Side-chain swaps in an antibody Fv against serine acetyltransferase

The target was a serine acetyltransferase sequence from Bacillota, an enzyme of cysteine biosynthesis. Its site consisted mostly of loops, with charged side chains set around a hydrophobic patch. All structures and outcomes here are a model's predictions, plausible but untested by experiment.

Target: MNSIDSGLSIAHYGLLTIGNCKIGKNCRIQEGVNIGSTSGDIKAATIGDNVFVGTGAKIIGNIKIADNVVIGAGSVVTKSILEEGVTYAGVPARKISNNDSKKFIDSRLID

Starting Fv: VH: EVQLVESGGGLMRPGGSLKLSCAASGFTFSDYDMSWVRQTPEKRLEWVAYIYYDGDEKYYADTEKGRFTISRDNAKNTLYLQLSSLKIEDTAMYYCVRGDQDWPDFLYWGQGTSVTVSS VL: DIKMTQSPSSMYASLGERVTFTCKASQDISDFVSWFQQRPGKSPKTLIYRASNLMDGVPSRFSGSGSGQDYSLTISSLEYEDMGVYFCLQNYSVPFTFGGGTKLELK

Folding the sequences together gives this model.
Amino acid sequence: MNSIDSGLSIAHYGLLTIGNCKIGKNCRIQEGVNIGSTSGDIKAATIGDNVFVGTGAKIIGNIKIADNVVIGAGSVVTKSILEEGVTYAGVPARKISNNDSKKFIDSRLID
Amino acid sequence: EVQLVESGGGLMRPGGSLKLSCAASGFTFSDYDMSWVRQTPEKRLEWVAYIYYDGDEKYYADTEKGRFTISRDNAKNTLYLQLSSLKIEDTAMYYCVRGDQDWPDFLYWGQGTSVTVSS
Amino acid sequence: DIKMTQSPSSMYASLGERVTFTCKASQDISDFVSWFQQRPGKSPKTLIYRASNLMDGVPSRFSGSGSGQDYSLTISSLEYEDMGVYFCLQNYSVPFTFGGGTKLELK
């Protein structure tokens, strides 16, 4: 059962797969994103508020993503991100900066 | 049954160093995230540090200002906390706490080991 | 940092009474709250995790509720063994933070 709070923005069309997850308010999820569970588990991620998920990112498992996080394009996230307002990227995803998602969420004019 | 046994506490002077250990049994240690939590003499609980099940990432409370290091040895079923540059305000009972496989939870607590810092 | 506020610091209740502890977060923490009991001279024991899930072995008279910023732990009928201090914790994001605790004493 998916639960998506208000303000979700899907910026582009394309293959998008969203499993049994919870997504907070004002998130922006780009095309090619997969949010799914692992084998033997029915729950997928619990994603906080104001999270930006870049093109082609994969968020796998019953994990927690804190508020105001940026997940870089093409990243693979398999572990919880517990710090608010940071950027993760890579395969597997690691923290790469303290930049939050504000400009991606509040600055919709940038696209 | 889940058992967590802390050791390595003691009486220290300011500026000293101490390494706390937590021996785990009754569960597959390498499947679980772990934390250290301390209780001050005023009985306030303060989270100190968190480590992922495989030791990959670690989180620290700001109050230790980079003076503490959490680590784990999954082959020995042991969690560690290295305390450095000890201050009087680090005086507390230090608890080892087991999380959950999927979540940053605080589910099972050890008996604690006492650290006293005084001049 | 998310501040967790518990008040009052002490309360008195009689055996068999319904007792409710409250905890307020400084922001929405989406049910990422746990409740702990500490009996005199003992280490803390987890009663409730993720707002409403009862730990195995905890009596069914304990329950957790709430949402958003406001959370409660309830003892439906107080027993003598329930004396101690009750703490809440947010595990929504680091740094994880505890409330100051509420001491429960029998009248």

Numbering runs sequentially along each chain. Antibody residues are marked VH or VL, and unmarked ones belong to the target. At the start, CDR-H2 faced K79, Y88 and R94, the light chain reached K64, D67 and E84, and both chains met at L82. Each variant was made from and compared with the reference, the best design up to that point.

1. VH D102->N with VL F96->Y left predicted affinity about level, and neither was kept. In CDR-H3, the aspartate had only grazed N62, I63 and S80, whereas the asparagine lay against I63 and hydrogen-bonded to S80 through its backbone. VL 96 remained at the edge of L82, but nearby VL V94 lost its hold on that leucine.

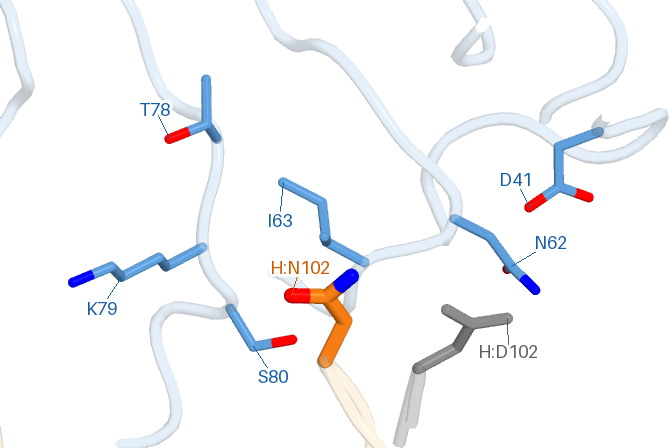
VH D102->N near I63 and S80, with the old side chain gray, the new one orange and target residues blue. Each close-up shows one of several predicted models, with close polar atoms joined by dashes; the text follows the consensus of the predictions, so the two can differ.

2. VH D102->N alone ranked higher and became the reference. The asparagine contacted I63 and K79 and added hydrogen bonds to the backbone of T78 and S80. An amide can donate to backbone carbonyls, which a carboxylate cannot, and is less costly to bury. By inference, VL F96->Y had cancelled this benefit in the previous variant.

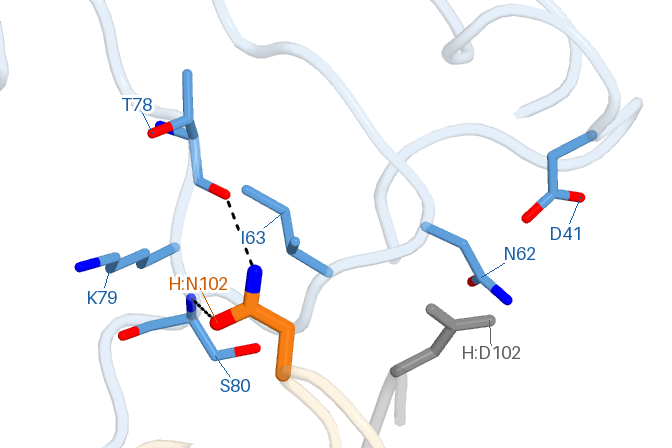
VH D102->N beside I63, T78, K79 and S80.

3. With VL Y92->I, predicted affinity fell. This CDR-L3 tyrosine had rested against K64 and D67, hydrogen-bonding to the latter. Isoleucine stayed against K64 and made a backbone hydrogen bond to it, but offered no polar side chain to either charged neighbor, which may have contributed.

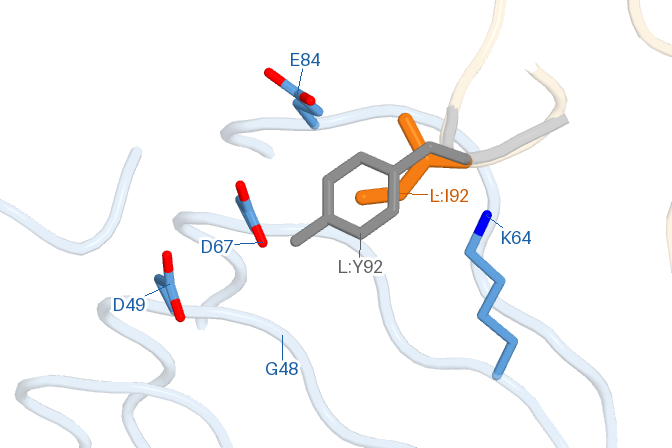
VL Y92->I with K64, D67 and E84.

4. VH D56->Y was predicted to be very harmful. The CDR-H2 aspartate had formed salt bridges with both K79 and R94, and with tyrosine the Fv could not be placed reliably. A bulky neutral ring was probably a poor substitute for a compact acid between two positive charges.

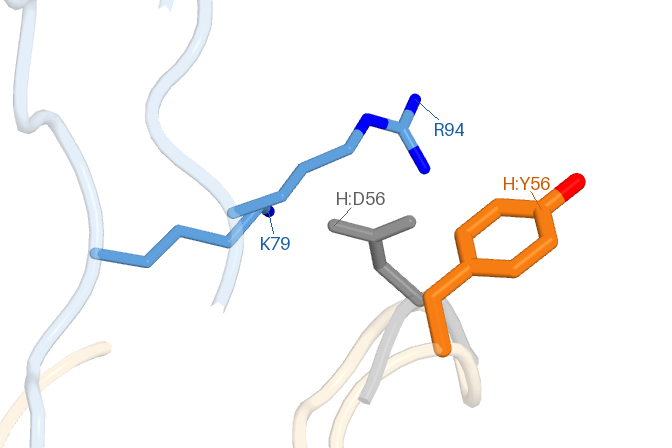
VH D56->Y near K79 and R94.

5. Predicted binding was much weaker for VH D54->K with VL F32->I. The aspartate had paired with K79, and the CDR-L1 phenylalanine had leaned on T46 and K64. No dependable complex emerged. Setting a lysine against K79 was the obvious suspect, although the swaps were not separated.

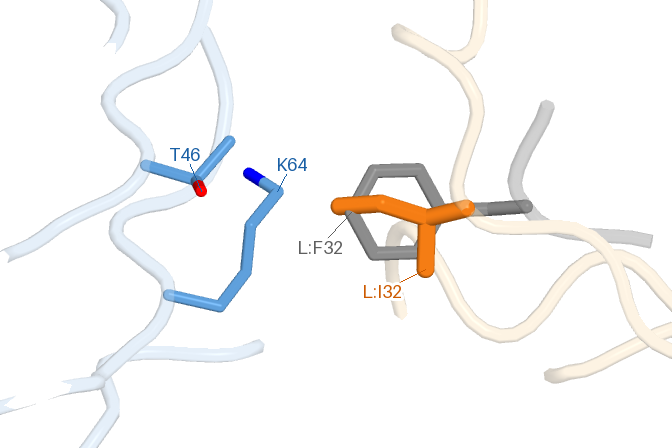
VL F32->I beside T46 and K64.

6. VL F32->E was predicted to be harmless but brought no gain, so the reference stood. Glutamate gave up the ring's packing and only brushed K64, while VL S30 found a hydrogen bond to K22. The ring therefore seemed dispensable, which strengthened the suspicion of VH D54->K in the preceding pair.

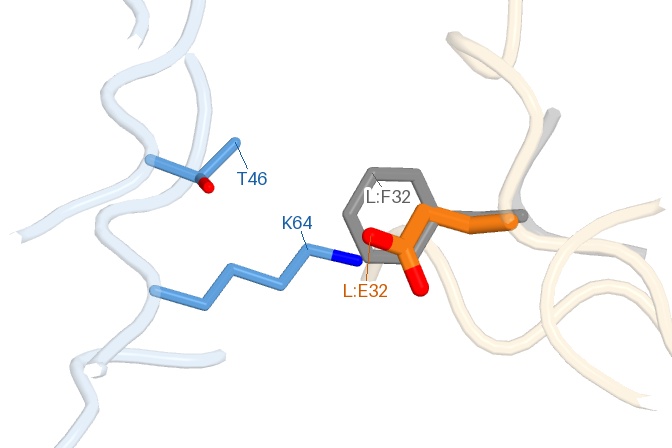
VL F32->E beside T46 and K64.

7. The modelled interaction got weaker with VL Y92->W. Tryptophan kept the packing with K64 and D67 and a hydrogen bond to D67, and it also reached G48. Both it and VL N91 gained backbone hydrogen bonds to K64. These contacts did not explain the decline, and a bond to D67 was evidently no guarantee of a good fit.

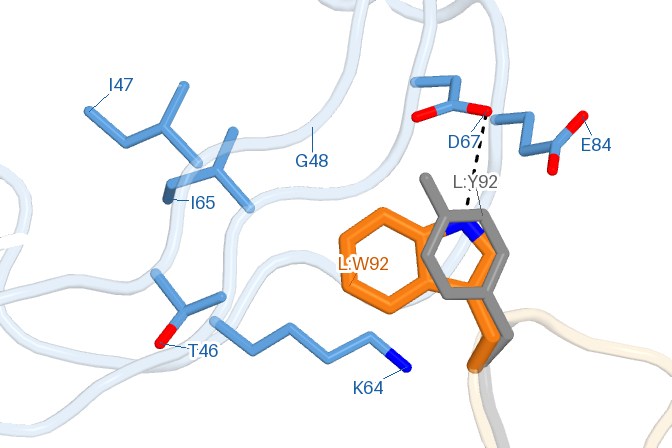
VL Y92->W among G48, K64 and D67.

8. VH Y52->F with VL Y92->N raised predicted affinity, and both entered the reference. In CDR-H2, phenylalanine lost the tyrosine's hydrogen bond to the S80 backbone but lay against both K79 and S80. The asparagine left D67 and bonded to K64 through side chain and backbone. VH E57 also traded its hydrogen bond with Y88 for a salt bridge with R94. Neither swap could be credited alone.

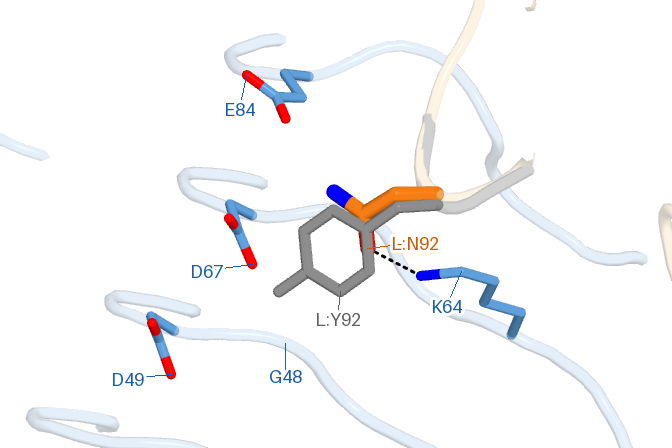
VL Y92->N with K64, D67 and E84.

9. VH D54->E with VH Y59->F ranked far lower, conservative as both swaps were. Glutamate still paired with K79, and phenylalanine still touched L82 but had no hydroxyl to bond with its backbone. VH D56 and VH E57 both lost their salt bridges to R94, and VH Y53 left K79. The longer acid, the missing hydroxyl or both may have shifted CDR-H2.

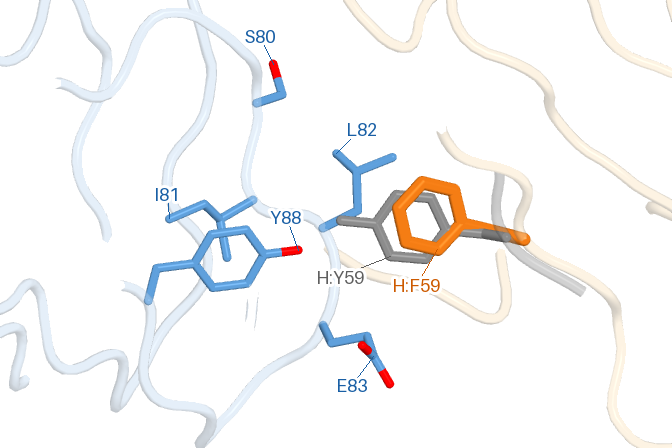
VH Y59->F near L82 and Y88.

10. Predicted affinity fell with VH D56->E. Although the charge was preserved, both salt bridges vanished and the glutamate scarcely reached K79. VL F96 also lost contact with L82. One extra methylene apparently put the carboxylate out of register, so length mattered here as well as charge.

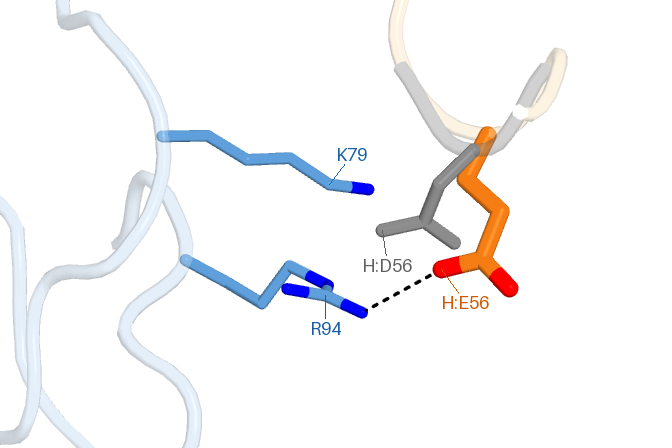
VH D56->E near K79 and R94.

11. For VH Y59->G with VH N102->R, the modelled interaction got much weaker, and no trustworthy binding geometry was found. Glycine removed the ring and hydroxyl that had held L82. Arginine put a long cation where a small amide had bonded to the backbone on either side of K79. Either change could have been responsible.

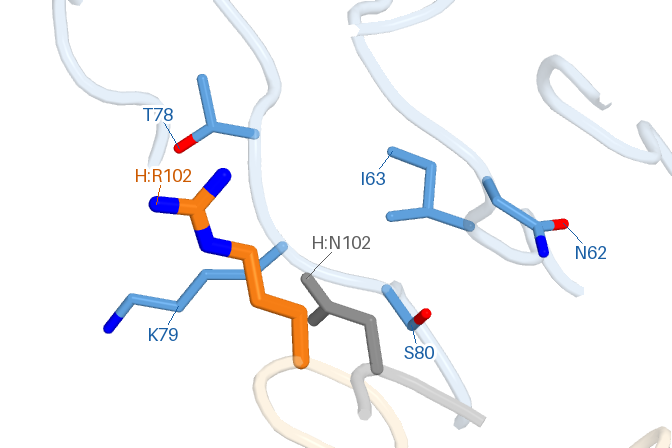
VH N102->R beside I63, T78, K79 and S80.

12. Predicted binding was stronger with VH G99->D and VL N92->Y, and this variant became the reference. The restored tyrosine regained its packing and hydrogen bond with D67 while keeping a backbone bond to K64. VH 99, in CDR-H3, had no lasting target contact as either residue, so any effect was presumably indirect, perhaps through loop shape. VH W103 gained a hydrogen bond to the N62 backbone and VH N102 settled against S80, though its bond to T78 and the VH E57 salt bridge were lost. Each swap's share remained unknown.

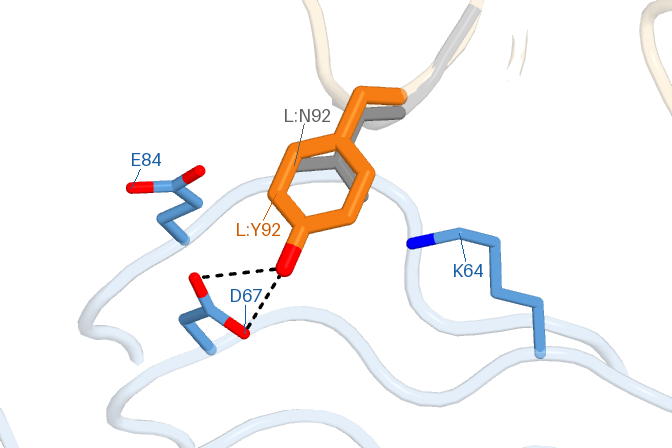
VL N92->Y with K64, D67 and E84.

13. VH Y50->S with VL S93->R ranked much lower. The CDR-H2 tyrosine had covered part of L82, and the CDR-L3 serine had hydrogen-bonded to E84. The variant's placement was too uncertain to read contacts from. Arginine might have been expected to suit E84, but its bulk, or the loss of the ring beside L82, may have outweighed any attraction.

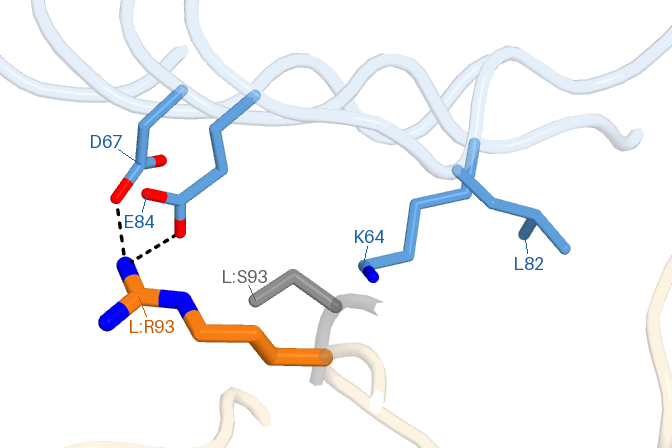
VL S93->R near L82 and E84.

14. Predicted affinity dropped sharply for VH Y50->V with VL V94->H, and the model settled on no convincing complex. Both original residues had touched L82, and VL V94 had also contacted E83 and made a main-chain hydrogen bond with L82. Shrinking one neighbor while making the other larger and more polar plausibly spoiled the fit around the leucine.

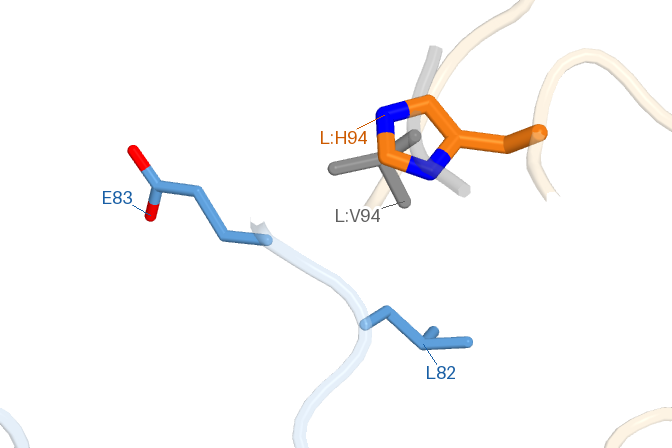
VL V94->H beside L82 and E83.

15. The pair VH Y50->F and VH D56->P was predicted to be very harmful. Phenylalanine preserved the L82 contact, but proline made no stable contact, forfeiting the salt bridges to K79 and R94. VH Y59 and VH N102 also lost hydrogen bonds to the target backbone, and new contacts from VH E57 and VH W103 did not compensate. Given the earlier results at VH 56, proline was the likelier cause.

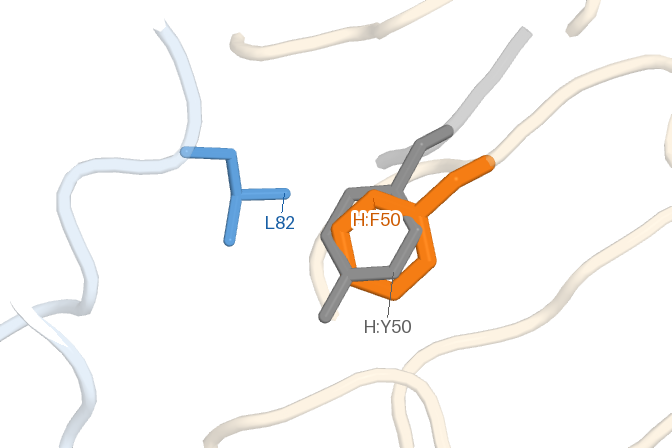
VH Y50->F next to L82.

16. VH Y53->F with VL F32->R made predicted binding far weaker and left the Fv without a credible position on the target. The tyrosine had lain against K79 and the phenylalanine against K64. Since glutamate had been tolerated at VL 32, repulsion between arginine and K64 was a reasonable explanation, but the loss of the VH Y53 hydroxyl could not be excluded.

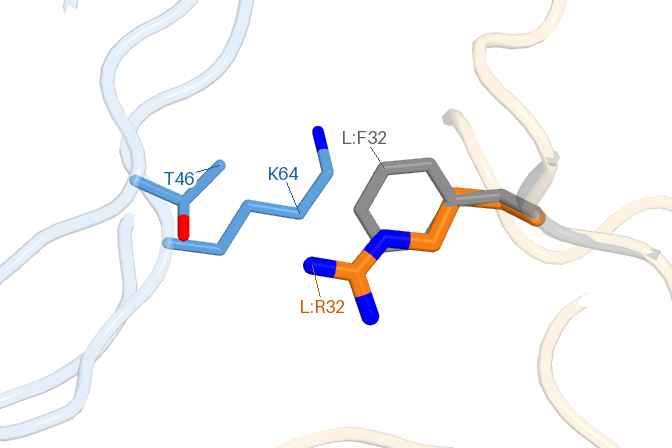
VL F32->R near T46 and K64, with the variant laid onto the earlier design's pose.

The best design was variant 12, which ranked far higher than the start and had a confidently predicted interface. It carried VH Y52->F, VH G99->D and VH D102->N, with the light chain back at its original sequence.

Final Fv: VH: EVQLVESGGGLMRPGGSLKLSCAASGFTFSDYDMSWVRQTPEKRLEWVAYIFYDGDEKYYADTEKGRFTISRDNAKNTLYLQLSSLKIEDTAMYYCVRDDQNWPDFLYWGQGTSVTVSS VL: DIKMTQSPSSMYASLGERVTFTCKASQDISDFVSWFQQRPGKSPKTLIYRASNLMDGVPSRFSGSGSGQDYSLTISSLEYEDMGVYFCLQNYSVPFTFGGGTKLELK

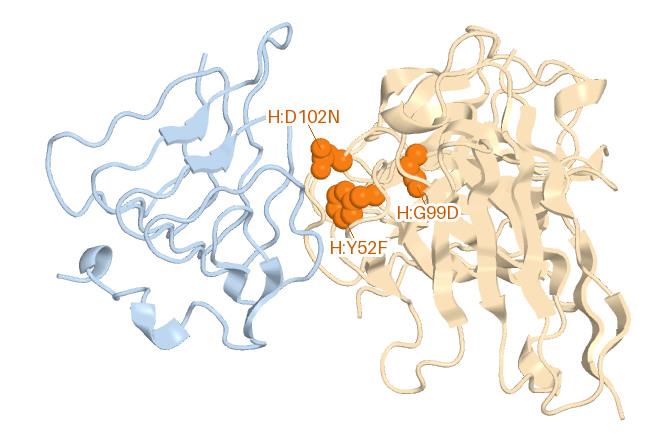
The whole final complex, with the target pale blue, the Fv pale orange and side chains that differ from the start as orange spheres.

For this target, the predictions favor short acids facing the basic patch: aspartate at VH 56 for K79 and R94 and, on less direct evidence, at VH 54 for K79. They favor a neutral amide at VH 102 for the backbone around S80, with aromatic rings at VH 52 and VH 53 against K79. Around L82, the favored arrangement kept VH Y50, VH Y59, VH P104, VL V94 and VL F96, combining hydrophobic packing with hydrogen bonds to the leucine's backbone. VH W103 covered N62 to K64, and the small, polar VL S93 met E84. At VL 92, tyrosine was preferred to isoleucine or tryptophan, while asparagine appeared workable.

The predictions argue most clearly against replacing VH D56, even with glutamate. They also caution, from paired swaps only, against positive charges near K79 or K64 and against stripping or crowding the side chains around L82.